# Fitting a minibinder to a DUF924 protein

Our starting design was a 76-residue minibinder that laid two helices and a short tail against a DUF924-domain-containing protein from Pleosporales. The structures and binding effects that follow are credible, but all were computed rather than measured.

Target: MLTRLAIRTPLRFLTSSLYLYSIRAPISQRTISTSSAFKLDPSLFNHTLYDRVISTWFPGVDTSGQELDMSVVKRWFMATPAERVALDTQCREAFSPALEAIGPDKYPDATARPFLDELHRIAERTGDVNSEEAAWTALSMTLLLDQIPRNIYRTNSGLQLVYNHYDRIAMHLVRTLLSSESPISRPDLHPVFRLSSPHRMWFYMPLIHSEDVADHDVVNGIVYELEKEVASLEGYKGTKMFIEGSNKSAREHRDILDRFGRYPHRNGALERDSTEEEKRFLEEGGATFGVAQEKKEAAL

Starting design: DEEELLKKFLKKIEKIIKKFIRQLKKADPNDEMEIESIIANFNFEVAKALFVFRFDVNGGSFDDDDDDFAAFFSSN

Predicted structure:
Amino acid sequence: MLTRLAIRTPLRFLTSSLYLYSIRAPISQRTISTSSAFKLDPSLFNHTLYDRVISTWFPGVDTSGQELDMSVVKRWFMATPAERVALDTQCREAFSPALEAIGPDKYPDATARPFLDELHRIAERTGDVNSEEAAWTALSMTLLLDQIPRNIYRTNSGLQLVYNHYDRIAMHLVRTLLSSESPISRPDLHPVFRLSSPHRMWFYMPLIHSEDVADHDVVNGIVYELEKEVASLEGYKGTKMFIEGSNKSAREHRDILDRFGRYPHRNGALERDSTEEEKRFLEEGGATFGVAQEKKEAAL
Amino acid sequence: DEEELLKKFLKKIEKIIKKFIRQLKKADPNDEMEIESIIANFNFEVAKALFVFRFDVNGGSFDDDDDDFAAFFSSN
């Protein structure tokens, strides 16, 4: 079956705005007092949880970047129905208690601050803001907030939790981690996986999920520098292949935002009325990214 | 070089199609989950073969204007 629809906008033309955005908009300008509100339960949010996220998401995946494990790519993006149900079940059993503990009923204004504070404490304990433990923990937190909710919450009401609550926390986390306000060194640049794009690119996924094109510009700038780095290297076929695939996906996401200013595939879950152009896009097989489009309540 | 890559790709596609047909012939037509899995596995193997072929033909370089593969790494 032929792949649908073209990407129009070259990524390279947007890189300079990424640096200006990242420099000019520090998260620390917020003055929210949370003295009694939001903190992580250490019986749930601990080293065991974070290790479980990594082992669940990267079973047997090394960090060399030399070859691409296509079985893990299948697991993430092209699973059979049975494989998808199995991974979703594993995610619910392992991670639902942690996600529910920080859910919008308890913490409607949750931010990434407790996660950033935990990363800061790891850096203090290890004496190293560029510690490998901090980098892995940051990756675990990113997946827990951005990807794991997508495996658990597949109904329209569940997707409202994803788009309105967990995505907001994930975006705050990675915007901060990729900025000068980070409590640790850039975890995506840590030597343990700097040249393993199957690990590294997950740090950028919360920004690709954003409907704000400034977030996409940040990713474009980072990936442009990564592409330059790996182009000068012999080997790293796995890293090069995954970058190419991720870039095509990122271009598809960006073209939709350039065209509509938002993701039409989310309209059902968010109870947003589709424009006539958006309806036509969706009817013509436009990208839905695995989100059911038929009817809001019939999507089970 | 390119011709050799194309021959390997077409031979891989032939094997994938033969396996797909064999699996469909053996499957219980009333087992919807089994049929969907066979189709999903077929789609994955084709996508993988095409991706590897396109990457190898391009010498491992990125092509800014190539939009044929946009869906393969679609994020949830």

The binder's second helix ran past the target's Pro81 and Thr80, over Met70, Lys74 and Met78, and on to Lys237 and Met241. Its third helix placed Phe72 and Phe73 against a largely hydrophobic surface, and the tail reached the target's Met205, His209 and Arg150. Each variant carried binder mutations and was compared with the working design, the best one so far.

## 1. E36I+A40L

E36I+A40L underperformed in silico. On the second helix, Ile36 packed against the target's Pro81, which glutamate had only grazed, and Leu40 took over alanine's contact with Thr80. However, the binder's Ala47 lost the target's Met78, and its Ala70 lost Glu252. Extra bulk may have kept the helix from seating closely.

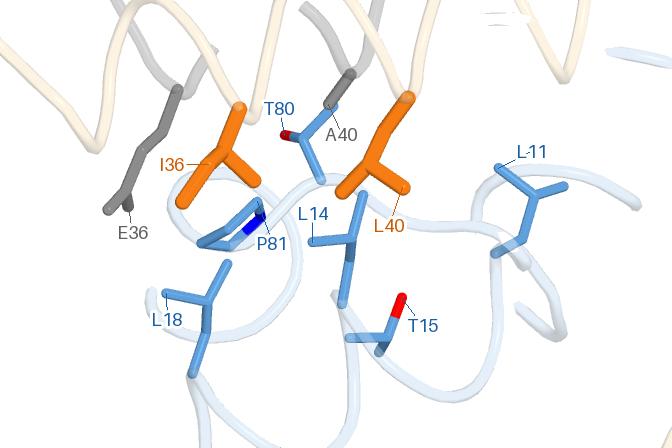
A40L and E36I near the target's Thr80 and Pro81, with old side chains gray, new ones orange and target residues blue. Only one of the repeated predictions is pictured each time, with dashes for its possible hydrogen bonds; the text counts only contacts that most of the models share.

## 2. N41D+F51T+F55V

N41D+F51T+F55V was predicted to be harmful. Asp41 turned a hydrogen bond with the target's Lys74 into a salt bridge. Farther along the helix, Thr51 and Val55 still touched the target's Met241, but Phe55's contacts with Lys237 and Lys240 disappeared, and the pose shifted. Losing two broad aromatic faces plausibly outweighed the new charge pair.

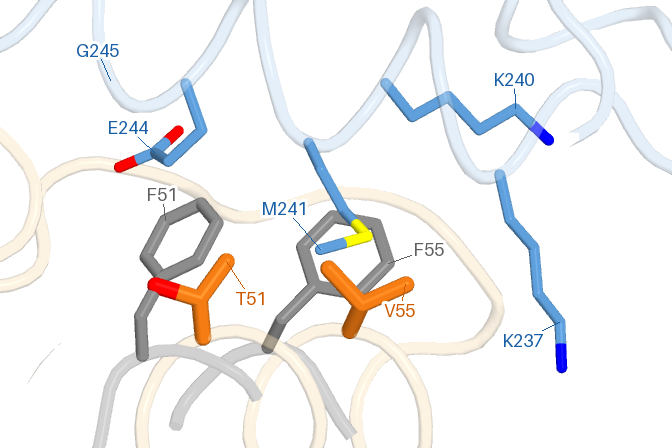
F55V and F51T beside the target's Lys237, Lys240 and Met241.

## 3. K48R+D56E+F73Q

K48R+D56E+F73Q was predicted to be tolerated, leaving the working design in place. Arg48 stayed on the target's Met70, while Glu56 lost aspartate's salt bridge to Lys237. In a shifted pose, Gln73 gave up packing on the target's Val73, Phe77, Phe242 and Gly245 and hydrogen-bonded to Glu252. The contacts do not explain why this cost so little.

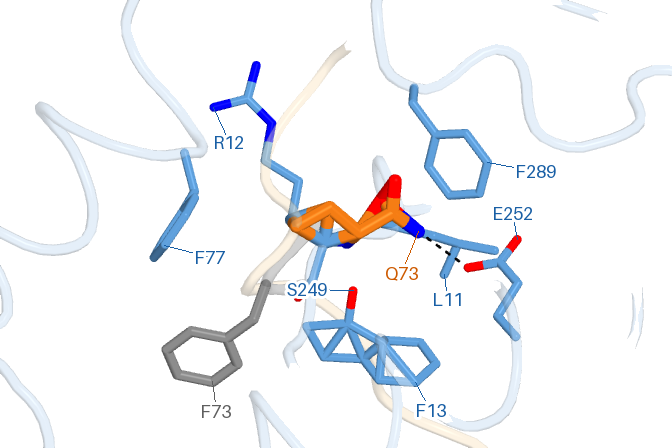
F73Q with the target's Phe77, Ser249 and Glu252.

## 4. A70L+F72D

We saw no clear change in silico from A70L+F72D, which was not retained. On the third helix, Leu70 merely brushed the target's Lys248. Asp72 abandoned the ring's contacts with the target's Met70, Val73 and Met78 and lay near the like-charged Glu252. That looked unfavorable, but the pose shifted, perhaps absorbing the change.

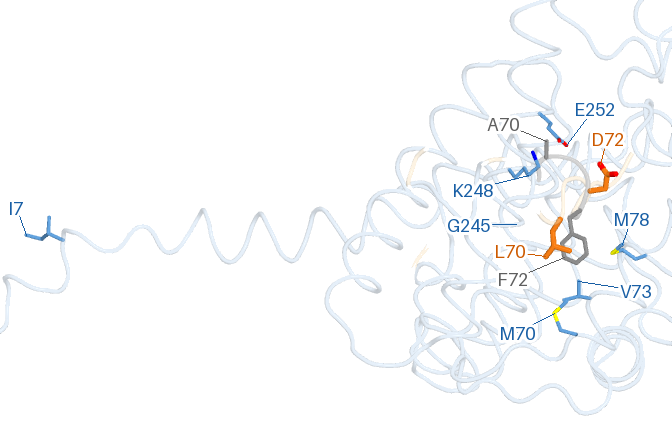
F72D and A70L with the target's Met70, Met78, Lys248 and Glu252.

## 5. A70Y+N76Y

A70Y+N76Y was predicted to be harmless, with no gain to carry forward. Tyr70 packed on the target's Lys248, whereas alanine had touched Glu252. At the binder's tip, Tyr76 still leaned on the target's Arg150 but lost the backbone hydrogen bond. The larger rings apparently just traded one contact for another.

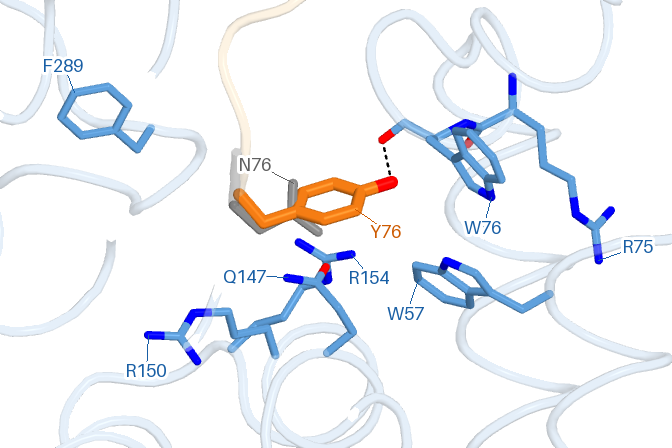
N76Y beside the target's Arg150.

## 6. M33I+A40E+F62Y

M33I+A40E+F62Y was expected to reduce affinity. In the loop, Tyr62 added a backbone hydrogen bond to the target's Glu244 and packing on Lys248. But Ile33 lost methionine's hold on the target's Pro81, and although Glu40 still touched Thr80, the binder's Ala47 again left Met78. Crowding at position 40 was one possible cause.

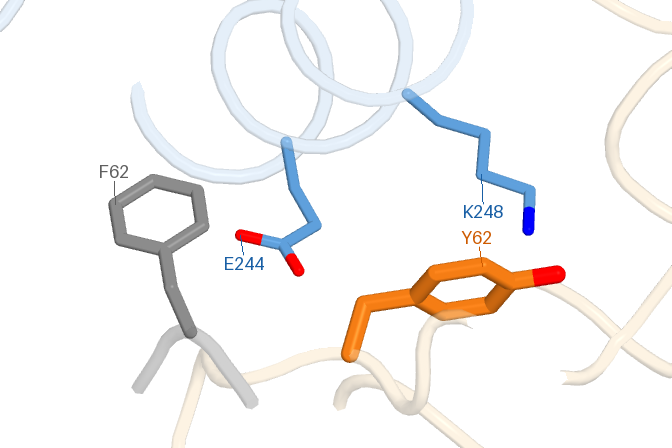
F62Y near the target's Glu244 and Lys248, with the old binder laid onto the new pose.

## 7. F62G+D68N+F72R

With F62G+D68N+F72R, expected affinity hardly moved, and the working design stood. Gly62 lost most contact with the target's Glu244, position 68 still had no steady partner, and Arg72 kept only Met78. The binder's Phe69 moved onto the target's Met70 and Met78, possibly standing in for the missing ring.

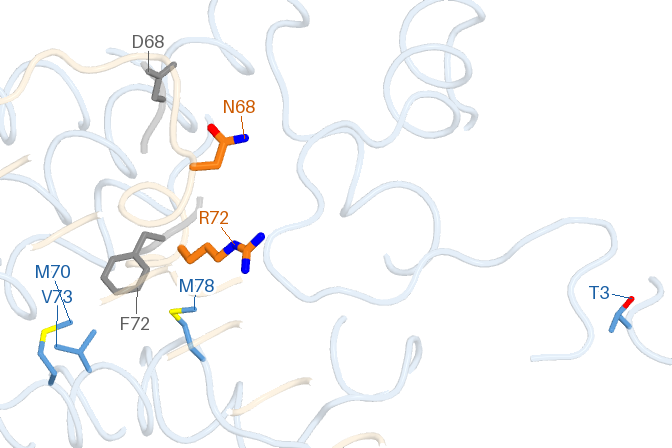
F72R and D68N with the target's Met70, Val73 and Met78.

## 8. D64A+A70G+F73Y

D64A+A70G+F73Y performed about as well as the working design in silico and was set aside. Ala64, like aspartate, scarcely reached the target's Arg251, and Gly70 gave up packing on Glu252. Tyr73 stayed against the target's Phe77 and Phe242 and hydrogen-bonded to Ser246. That gain may have been offset as the pose shifted and the binder's Asp56 lost its salt bridge.

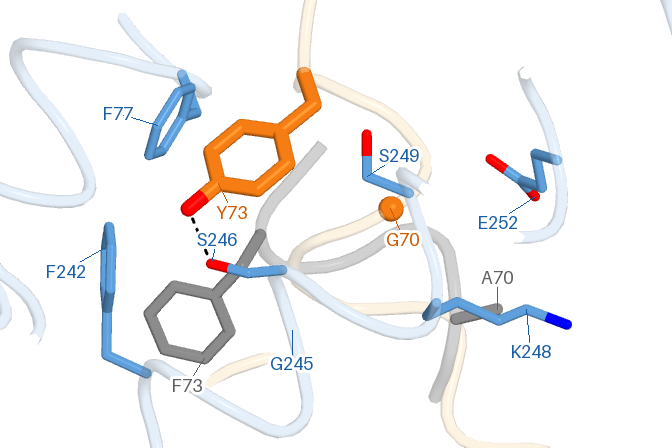
F73Y and A70G near the target's Phe77, Phe242 and Ser246, with the old binder laid onto the new pose.

## 9. S37N+D65V

S37N+D65V outperformed the starting design in silico and became the working design. Asn37 kept serine's packing on the target's Thr80 and added a hydrogen bond to the backbone of Ala82, a natural partner for its longer amide side chain. Val65 lightly touched the target's Lys248, where aspartate had lacked a steady contact, and removed a charge from a very acidic loop. Either could have helped.

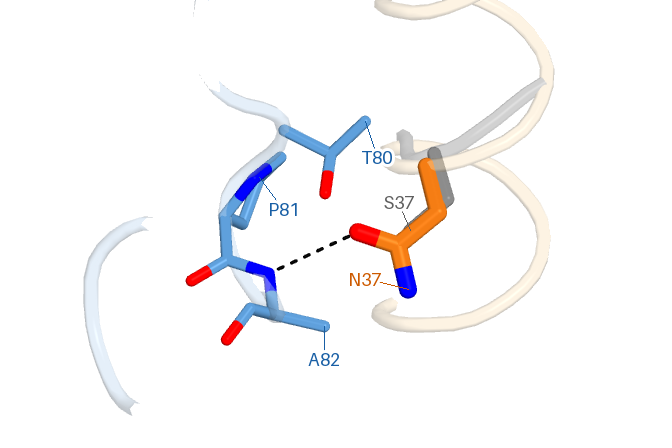
S37N beside the target's Thr80, Pro81 and Ala82.

## 10. S61K+F62L+F72L

S61K+F62L+F72L was predicted to be advantageous, and we carried it forward. Lys61, like serine, only skimmed the target's Glu244. The binder's Phe62 had by then settled on Glu227, Lys240 and Ile243; Leu62 instead packed on Glu244 and bonded to it through the backbone. Leu72 preserved the contacts with the target's Met70, Val73 and Met78. The smaller side chains may have allowed closer seating, since the binder's Ala71 now reached Met78 and its Ser75 bonded to Gln147.

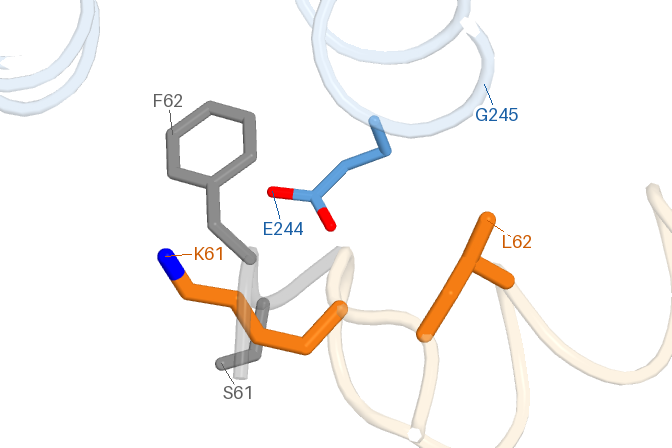
F62L and S61K near the target's Glu244 and Gly245, with the old binder laid onto the new pose.

## 11. A40E+F51T

A40E+F51T was predicted to be severely damaging. Glu40 remained against the target's Thr80, but Thr51 retained only a trace of the ring's packing on Met241. The binder's Ala47 lost Met78, and its Leu62 lost the bond to Glu244. Both mutations had appeared in weaker variants before, suggesting a need for a small residue at 40, a large hydrophobe at 51, or both.

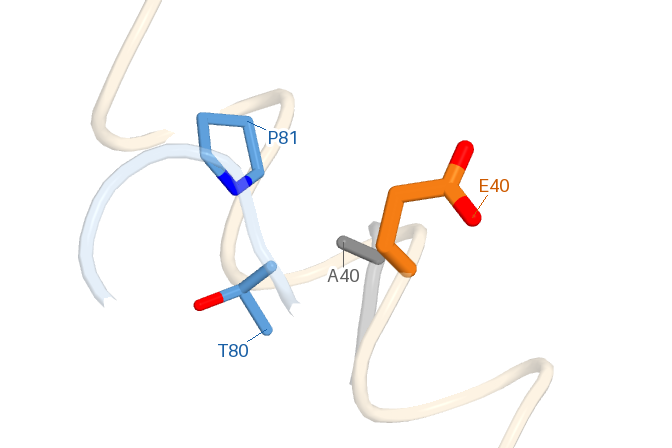
A40E beside the target's Thr80 and Pro81.

## 12. F44Q+K61Y+D67Y

F44Q+K61Y+D67Y underperformed dramatically in silico. No reliable binding arrangement emerged, so we could read only the old contacts. Phe44 had bridged the target's Met70, Lys74 and Met78, Asp67 had formed a salt bridge with Lys248, and Lys61 had made little contact. Polar glutamine would suit that methionine-rich patch poorly, making it the likeliest cause, though the lost charge pair could also have mattered.

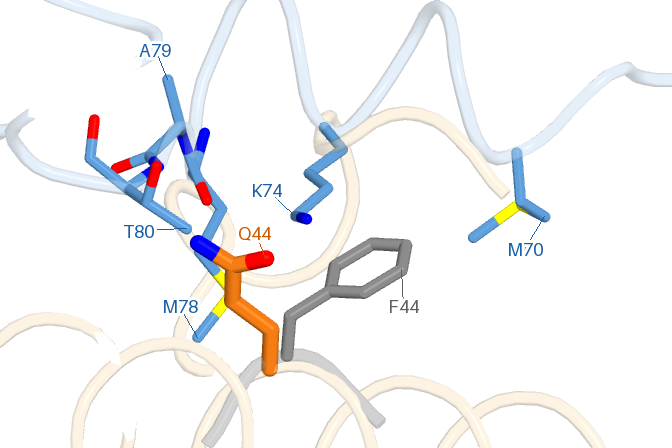
F44Q among the target's Met70, Lys74 and Met78, with the variant laid onto the earlier design's pose.

## 13. N37D+N41S

N37D+N41S was predicted to be tolerated but did not displace the working design. Asp37 kept the hydrogen bond to the backbone of the target's Ala82 and added one to Thr80. The shorter Ser41 lost asparagine's bond to the target's Lys74. The two effects may have cancelled.

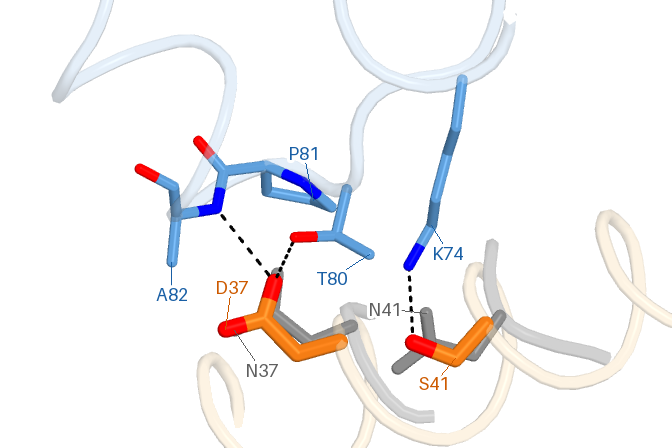
N37D and N41S with the target's Lys74, Thr80 and Ala82.

## 14. V52I+S75I

V52I+S75I was expected to enhance affinity and gave us a new working design. Ile52, like valine, hardly touched the target's Met241. In the tail, Ser75 had hydrogen-bonded to the target's Gln147 and His209. Ile75 surrendered those bonds but packed against Met205, His209, Ser249 and His253, adding a backbone bond to Ser249 beside the existing one to His253. Filling this pocket probably drove the gain, though it was not tested alone.

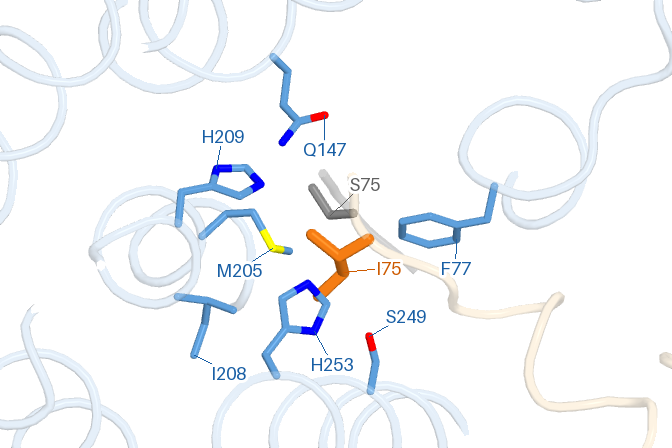
S75I among the target's Met205, His209, Ser249 and His253.

## 15. F55A+A71G

F55A+A71G was predicted to be harmful. Phe55 had covered the target's Lys237, Lys240, Met241 and Glu244, whose long side chains offer carbon surface to a ring; alanine reached only Met241. Gly71 lost the target's Met78, and the binder's Leu62 slipped off Glu244. Lost packing was a likely explanation, and glycine may also have loosened the third helix.

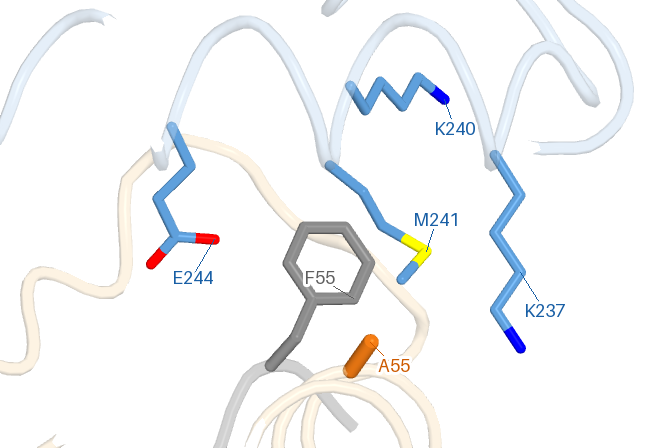
F55A with the target's Lys237, Lys240, Met241 and Glu244.

## 16. N41Q+D66E+L72I

N41Q+D66E+L72I underperformed the working design in silico. Gln41 kept the hydrogen bond to the target's Lys74, and Glu66 gained a backbone bond to Lys248. Ile72 touched the target's Met78 in place of leucine's Met70 and Val73. Since aspartate and arginine had been tolerated at 72 in other combinations, the contacts did not clearly explain the decline.

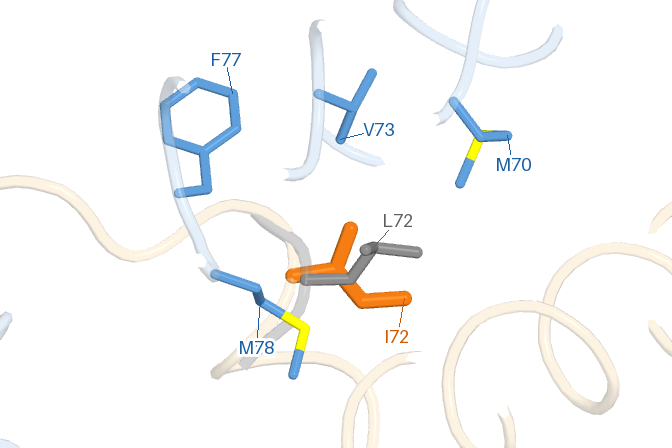
L72I with the target's Met70, Val73 and Met78.

## What this target wants

The best design came from variant 14 and combined S37N+V52I+S61K+F62L+D65V+F72L+S75I. It far outperformed the start in silico, with a confidently predicted interface.

Final design: DEEELLKKFLKKIEKIIKKFIRQLKKADPNDEMEIENIIANFNFEVAKALFIFRFDVNGGKLDDVDDDFAALFSIN

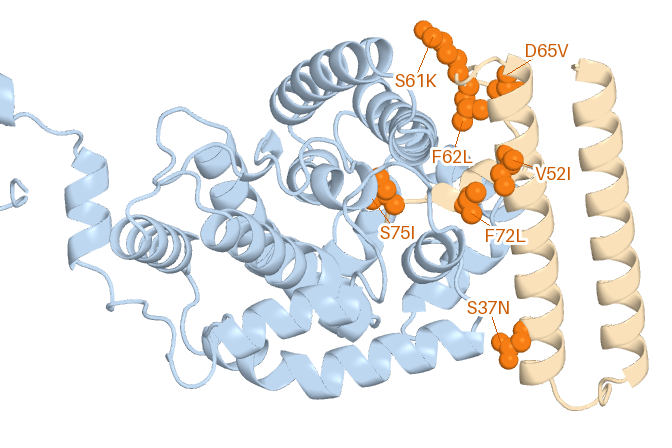
The whole final complex, with the target pale blue, the binder pale orange and side chains that differ from the start as orange spheres.

The predictions favored an aromatic ridge along the binder's second helix: Phe44 over the target's Met70, Lys74 and Met78, with Phe51 and Phe55 around Met241. They also favored small Ala40 against the target's Thr80, and asparagine or aspartate at binder position 37 to meet the backbone of Ala82.

Beyond that helix, the preferred design used aliphatic side chains: Leu62 on the target's Glu244, Leu72 on its Met70 and Val73, and Ile75 between Met205, His209 and His253. Binder positions 70, 72 and 73 accepted quite different residues, often with a shifted pose, so their close contacts overstated how much they were needed.

Because mutations came in groups, each assignment remained an inference. Still, the predictions argued against enlarging position 40, shrinking the rings at 51 and 55, or making 44 polar, and against expecting a new hydrogen bond or salt bridge to repay that lost packing.